Biochemist: How does an antibody grip a surface where acidic and basic side chains sit among hydrophobic ones, across both helices and loops? That is the problem posed by this HTH cro/C1-type domain-containing protein from Bacillota.

The target is: MANLNYPMLYIARKEKGDTQRKVAQKLGISPQRYQLKESGKAHFTLPEAKILSEMYGMSIDDLFSKNIKVGS

The starting Fv is: VH: QVQLVQSGAEVKKPGASVKVSCKASGYTFSNYFNHWVRQAPGQGLEWMGYIFPAVGYTKYNEKFKGKATMTSDTSASTAYMELSSLRSDDTAVYYCARDTYDGMSLLYWGQGTTVTVSS VL: DIVMTQSPSTLSASVGDRVTITCKASQSVDYTVAWYQQKPGKAPKLLISDTKYLESGVPSRFSGSGSGTEFTLTISSLQPDDFATYFCQQYSGGQTTFGQGTKLEIK

Predicted complex (target, then binder):
Amino acid sequence: MANLNYPMLYIARKEKGDTQRKVAQKLGISPQRYQLKESGKAHFTLPEAKILSEMYGMSIDDLFSKNIKVGS
Amino acid sequence: QVQLVQSGAEVKKPGASVKVSCKASGYTFSNYFNHWVRQAPGQGLEWMGYIFPAVGYTKYNEKFKGKATMTSDTSASTAYMELSSLRSDDTAVYYCARDTYDGMSLLYWGQGTTVTVSS
Amino acid sequence: DIVMTQSPSTLSASVGDRVTITCKASQSVDYTVAWYQQKPGKAPKLLISDTKYLESGVPSRFSGSGSGTEFTLTISSLQPDDFATYFCQQYSGGQTTFGQGTKLEIK
């Protein structure tokens, strides 16, 4: 799990305390499938990205950014 | 065997700075948040913030913004916390801690670094 | 900021007693609550994550329960090694806060 394709997604999920299993349930996919998507080995669909955007209160652009651009 | 080893005790005068180190071993340092928690003498635990070494992202407890600066050196697997403009009420034990992969419960703790601020 | 209020502040009990420590959150934290044990001069030790899940190596006499705003740590049969200070922690929403602690003393 060392390679973070979506660091802001990982930070958002971890800060909320959501397991990959909980997020997978929200998306209607298996935990194993979610792990592949979060690590970048599979793609999120647009409906999945919209659910994650709502869950974490972040725009899709910010949530799926590979760069940390906010004044952090 | 995960281990966090902190730098030794410090005695400082008011107005000085101190930089505490936390060297990690037994896991991939950059994959987890590194947290700092303080405990004043006879008091409870107070979360100060974290750094995510993989991307250098930090989050501070608002109380410690401007007081604490958290950094890391991924090549040395070491997190740092610098406290500036020390006052006597900064006297405390400062712990570093590593959380879990899916949340911010603090699974592994350093031994603590006592910082004493006195005139 | 979510305030975690522990009760009682101090608890006196005997070996073999069942003890319960309560932590109340100022607003709902769902299930993201942990419990720690701390002995004098030592770093805290994580006992329980996510309300009820015991960490590896923690004796089964420890249990956690609760949801939303009220959470409990229970020790079913107190052992000599259990006399310590206990803290709850919430980790919801990117900020984390600890309760003020409960000192468990031998009676």

Structural biologist: Every structure and outcome here is computed, and none is measured. Numbering runs sequentially along each chain.

Biochemist: Do light-chain T32S and G93N reduce binding to the target?

Structural biologist: No, they increase predicted binding, and both carry forward. In CDR-L1, Thr32 rests against target Gly17, whereas serine only grazes Lys16 and Gly17. In CDR-L3, Asn93 keeps glycine's backbone hydrogen bond to target Glu15. Heavy-chain packing expands, but the local contacts don't explain the gain.

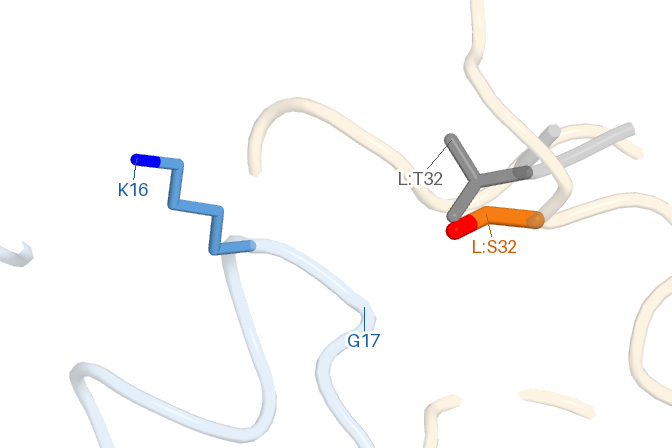
Light-chain T32S, with the old side chain gray, the new one orange, and target Lys16 and Gly17 blue. Throughout, dashed lines are the polar contacts of just the one model drawn; the discussion ignores those that don't recur across predictions.

Biochemist: Would heavy-chain F33I with A54I be worth keeping?

Structural biologist: No, predicted binding declines. Phe33 in CDR-H1 covers target Tyr10, Ile11 and Lys14, while isoleucine misses Ile11. Position 54 in CDR-H2 meets target Leu4 either way. Losing the broad ring may be the cost, though neither substitution is isolated.

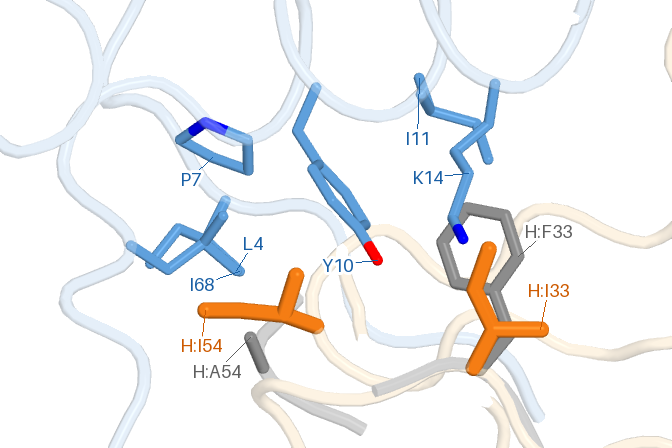
Heavy-chain F33I and A54I near target Leu4, Tyr10, Ile11 and Lys14.

Biochemist: Will the target be bound less tightly after heavy-chain N31V and F33D?

Structural biologist: Yes, far less tightly in the model. Val31 loses asparagine's packing against target Ala2 and Leu4 and its backbone hydrogen bond to Tyr10. Asp33 trades aromatic packing for a hydrogen bond to target Tyr10 and a salt bridge with Lys14, and the antibody shifts position. The new polar contacts apparently cannot replace the lost fit.

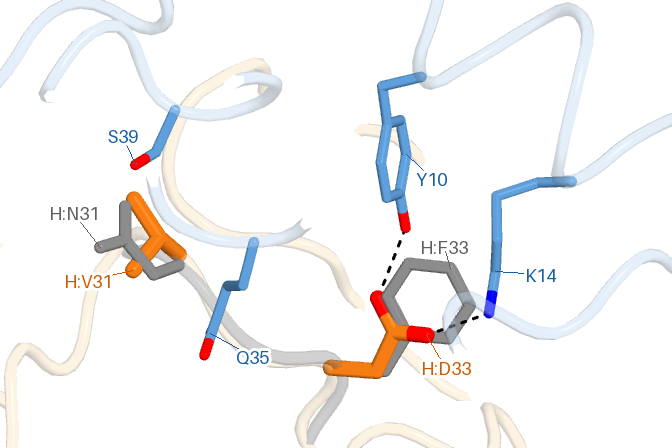
Heavy-chain N31V and F33D near target Tyr10 and Lys14, with the old binder overlaid on the new pose.

Biochemist: Does light-chain S92F compromise recognition?

Structural biologist: Yes, predicted recognition suffers. Serine and phenylalanine at this CDR-L3 position both merely skim target Glu15 and Lys16. The ring may add hydrophobic bulk beside charged residues without useful packing.

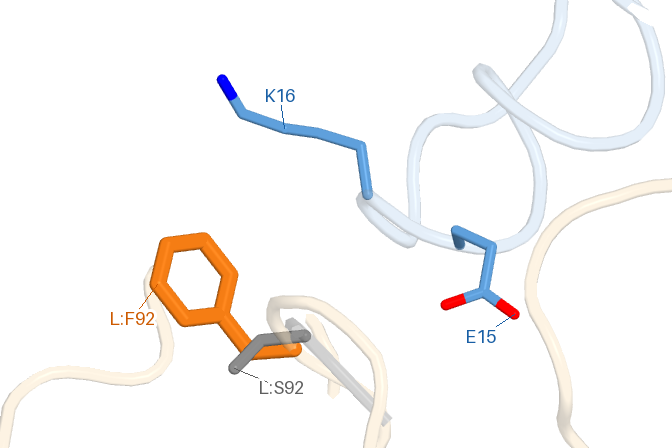
Light-chain S92F beside target Glu15 and Lys16.

Biochemist: Gain, loss or no change from light-chain S32I?

Structural biologist: A predicted loss. Serine brushes target Lys16 and Gly17, and isoleucine only Gly17. A larger, branched side chain probably fits this target loop less comfortably.

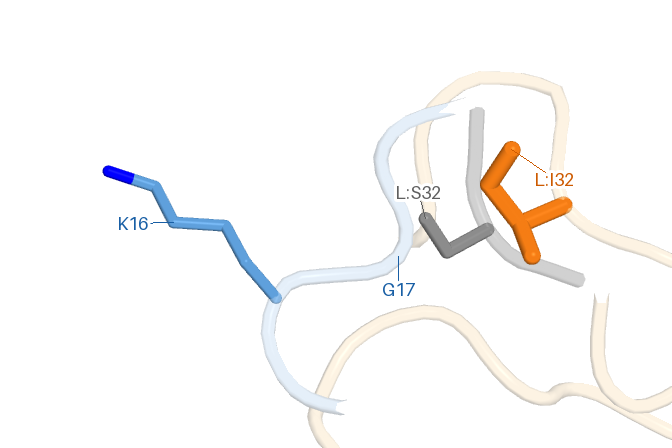
Light-chain S32I beside target Lys16 and Gly17.

Biochemist: How does heavy-chain F33Y compare with the running best in affinity?

Structural biologist: It is predicted to fall short. Tyrosine retains target Tyr10 and Lys14 but loses Ile11, as isoleucine does. The added hydroxyl may keep the ring from settling against the helix.

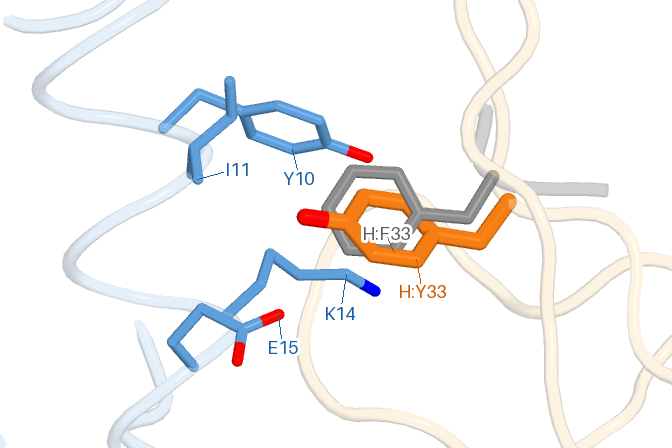
Heavy-chain F33Y with target Tyr10, Ile11, Lys14 and Glu15.

Biochemist: Do heavy-chain D102L and light-chain S32K reduce binding?

Structural biologist: Yes, they reduce computed binding. Asp102 in CDR-H3 forms a salt bridge with target Arg13, lies against Thr19 and hydrogen-bonds to the Gln20 backbone. Leucine loses all of this and just grazes target Lys14. Light-chain Lys32 gains packing and a hydrogen bond at target Gly17, apparently without compensating.

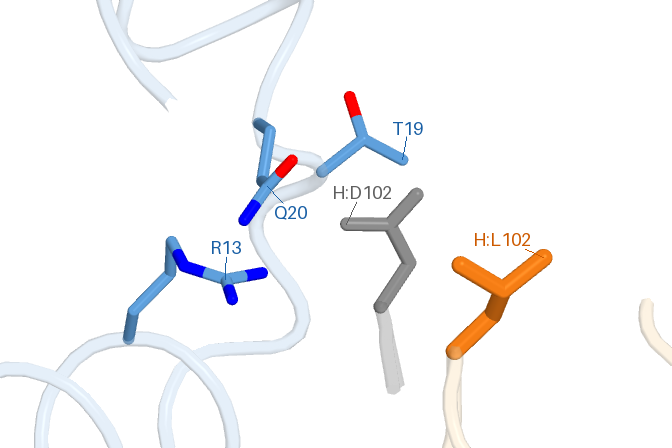
Heavy-chain D102L with target Arg13, Thr19 and Gln20.

Biochemist: Would heavy-chain Y32W and Y101P be worth adopting?

Structural biologist: No, modelled binding declines. Position 32 in CDR-H1 stays marginal near target Tyr10. In CDR-H3, Pro101 keeps the backbone hydrogen bond to target Arg13 but loses tyrosine's contact with Gln20. Light-chain Asp30 also loses its salt bridge to target Lys22. Proline may constrain the loop, though either substitution could be responsible.

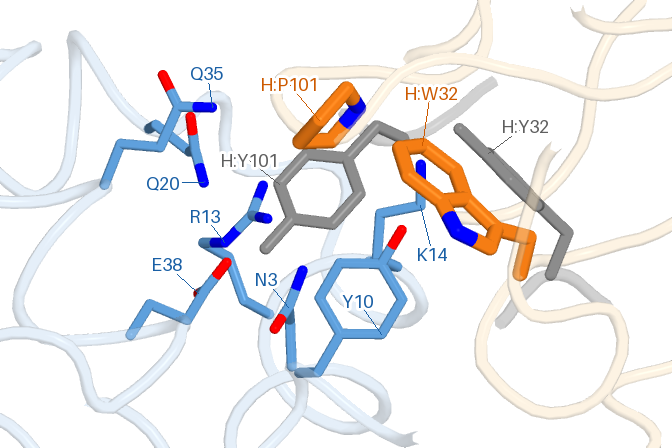
Heavy-chain Y32W and Y101P near target Tyr10, Arg13 and Gln20.

Biochemist: Will the target be held less tightly after heavy-chain G103T?

Structural biologist: No, more tightly by prediction, so Thr103 joins the running best. It keeps glycine's backbone hydrogen bond to target Lys14, while neighboring heavy-chain Asp102 adds contacts with target Arg13 and Gln20. Threonine is less flexible than glycine and may steady CDR-H3.

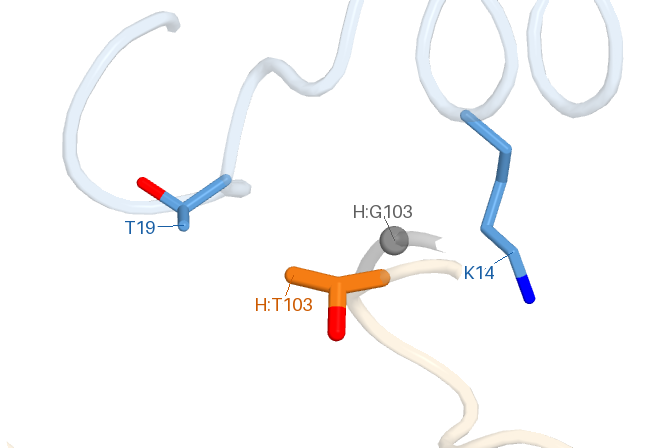
Heavy-chain G103T beside target Lys14 and Thr19.

Biochemist: Do heavy-chain D102Y and light-chain Y53L compromise recognition?

Structural biologist: Yes, severely in the prediction. Heavy-chain Tyr102 still lies against target Gln20 but gives up aspartate's hydrogen bonds and salt bridge to Arg13. In CDR-L2, Leu53 loses only a glancing contact with target Arg21. The missing carboxylate seems the likelier cause, though it is not isolated.

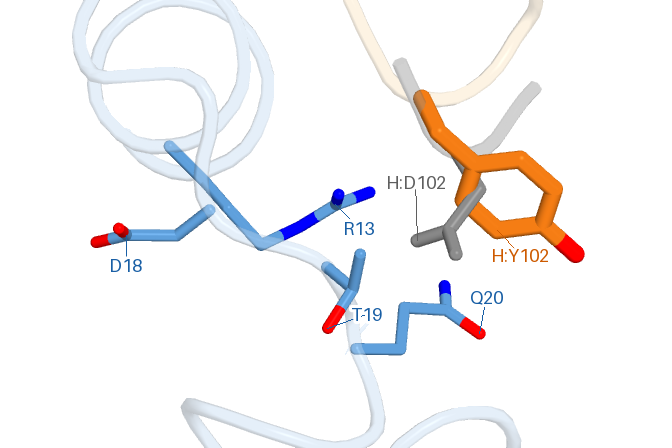
Heavy-chain D102Y with target Arg13, Asp18, Thr19 and Gln20.

Biochemist: Gain, loss or no change from heavy-chain T103Y?

Structural biologist: A computed loss. Tyrosine keeps the backbone hydrogen bond to target Lys14 and reaches Thr19, but light-chain Asn93 loses its backbone bond to target Glu15. The large ring may disturb the surrounding fit.

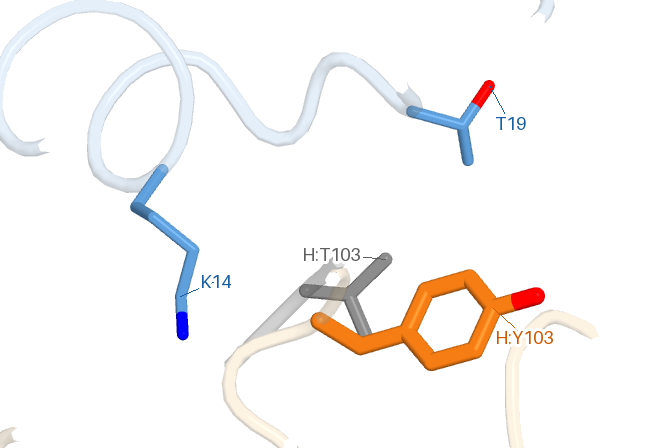
Heavy-chain T103Y beside target Lys14 and Thr19.

Biochemist: How does heavy-chain Y57H compare with the running best?

Structural biologist: Predicted affinity matches closely, so Tyr57 stays in CDR-H2. Both rings contact target Ile11. Histidine exchanges packing against target Ile68 for a hydrogen bond to Glu15, plausibly an even trade.

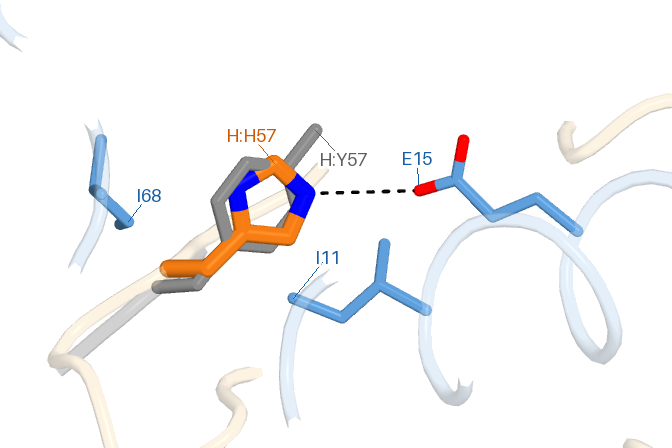
Heavy-chain Y57H with target Ile11, Glu15 and Ile68.

Biochemist: Do heavy-chain K59R and light-chain G94Y reduce binding?

Structural biologist: No, predicted binding holds, and neither carries forward. Arg59 in CDR-H2 preserves lysine's positive charge and salt bridge with target Glu15. Tyr94 in CDR-L3 keeps the backbone hydrogen bond to that glutamate and adds packing, with no evident net benefit.

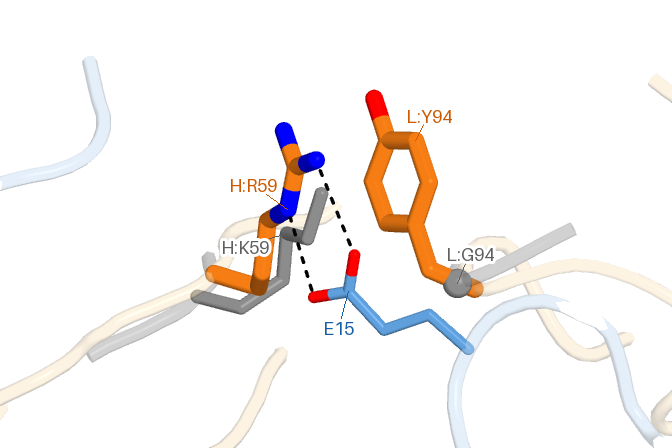
Heavy-chain K59R and light-chain G94Y around target Glu15.

Biochemist: Would heavy-chain T100S be worth keeping?

Structural biologist: Not especially; computed binding barely changes, and threonine stays. Ser100 loses the backbone hydrogen bond to target Lys14, but its CDR-H3 neighbor Tyr101 picks one up, which may compensate.

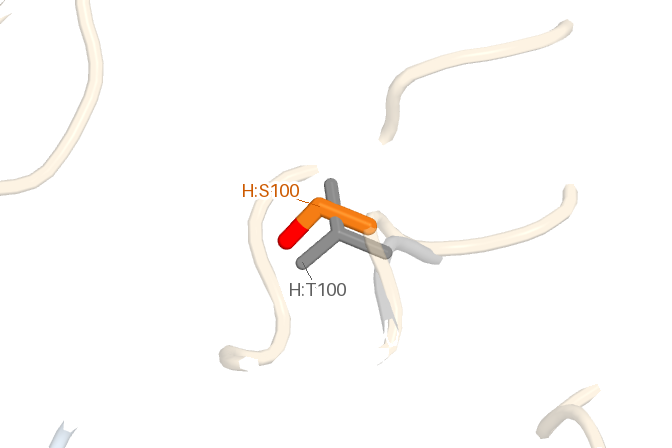
Heavy-chain T100S, with no target residue close enough to draw.

Biochemist: Will the target be bound less tightly after heavy-chain S30T and A54L?

Structural biologist: No, more tightly in the model, and this variant becomes the running best. Neither old residue has a steady contact in the preceding best. Now Thr30 in CDR-H1 grazes target Met1, and Leu54 rests against target Leu4. That hydrophobic contact plausibly helps, but the substitutions come together, and Ile54 also reaches it in a variant that fares worse.

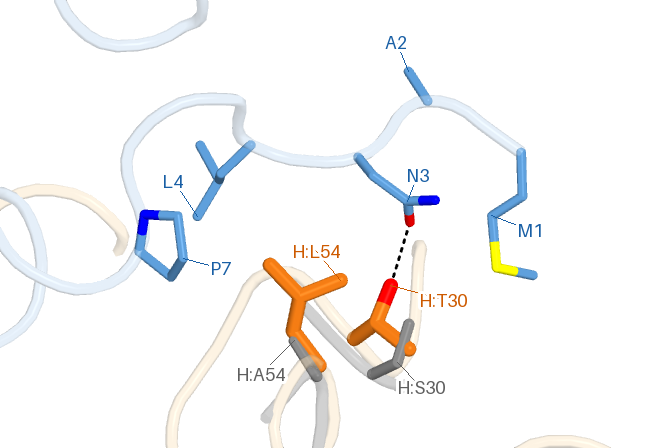
Heavy-chain S30T and A54L near target Met1, Leu4 and Pro7.

Biochemist: Do heavy-chain G56D and light-chain S32A compromise recognition?

Structural biologist: No, predicted recognition is about the same, and neither is kept. Asp56 in CDR-H2 loses glycine's faint contact with target Ile68. Light-chain Ala32 packs against target Gly17, whose backbone serine hydrogen-bonds to in the running best. Small size may matter more there than the hydroxyl.

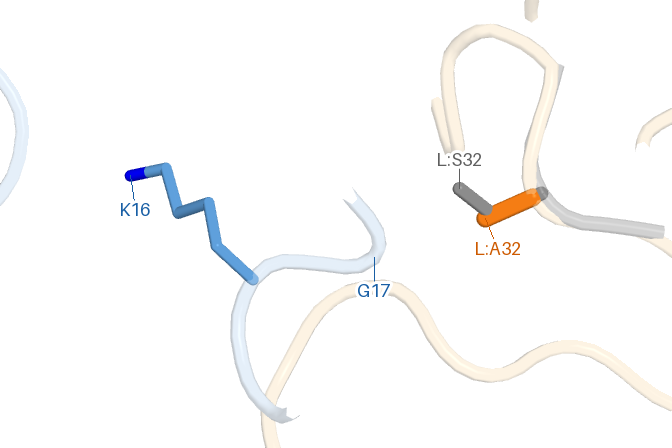
Light-chain S32A beside target Lys16 and Gly17.

Biochemist: Gain, loss or no change from heavy-chain Y101R?

Structural biologist: Essentially no predicted change, so tyrosine stays. Arginine loses target Gln20 but keeps the packing against Leu4 and Tyr10 and the backbone hydrogen bond to Arg13. Its long side chain may stand in for the ring.

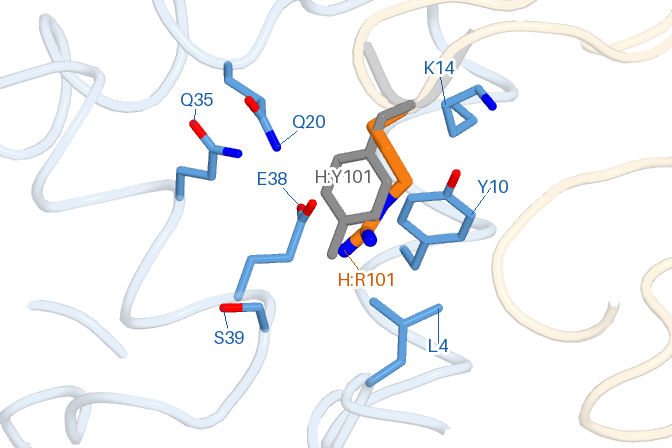
Heavy-chain Y101R near target Leu4, Tyr10 and Gln20.

Biochemist: Which design ranks highest overall?

Structural biologist: The one combining light-chain T32S and G93N with heavy-chain S30T, A54L and G103T. Its predicted binding is far better than the starting design's, and its interface is modelled with confidence.

Its sequence is: VH: QVQLVQSGAEVKKPGASVKVSCKASGYTFTNYFNHWVRQAPGQGLEWMGYIFPLVGYTKYNEKFKGKATMTSDTSASTAYMELSSLRSDDTAVYYCARDTYDTMSLLYWGQGTTVTVSS VL: DIVMTQSPSTLSASVGDRVTITCKASQSVDYSVAWYQQKPGKAPKLLISDTKYLESGVPSRFSGSGSGTEFTLTISSLQPDDFATYFCQQYSNGQTTFGQGTKLEIK

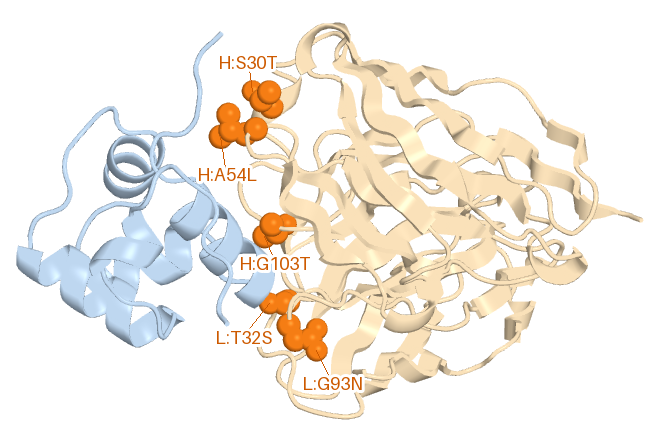
The final complex, with the target pale blue, the binder pale orange and side chains that differ from the start as orange spheres.

Biochemist: What does this target want from a binder?

Structural biologist: The predictions favor hydrophobic packing bordered by matched charges. Heavy-chain Phe33, Phe52, Leu54, Val55 and Tyr57 cover target Leu4, Pro7, Tyr10, Ile11 and Ile68. Heavy-chain Asp99, Asp102 and Lys59 pair with target Lys14, Arg13 and Glu15 respectively, and light-chain Asp30 pairs with target Lys22. Heavy-chain Tyr50 and the backbone of light-chain positions 93 and 94 also hydrogen-bond to target Glu15.

They also favor a small residue at light-chain 32 and threonine at heavy-chain 103, while tolerating histidine at heavy-chain 57 and arginine at heavy-chain 59 or 101. They disfavor bulk at light-chain 32 and 92 or heavy-chain 103, replacing heavy-chain Phe33 even with tyrosine, and, judging from paired substitutions, removing the carboxylate of heavy-chain Asp102.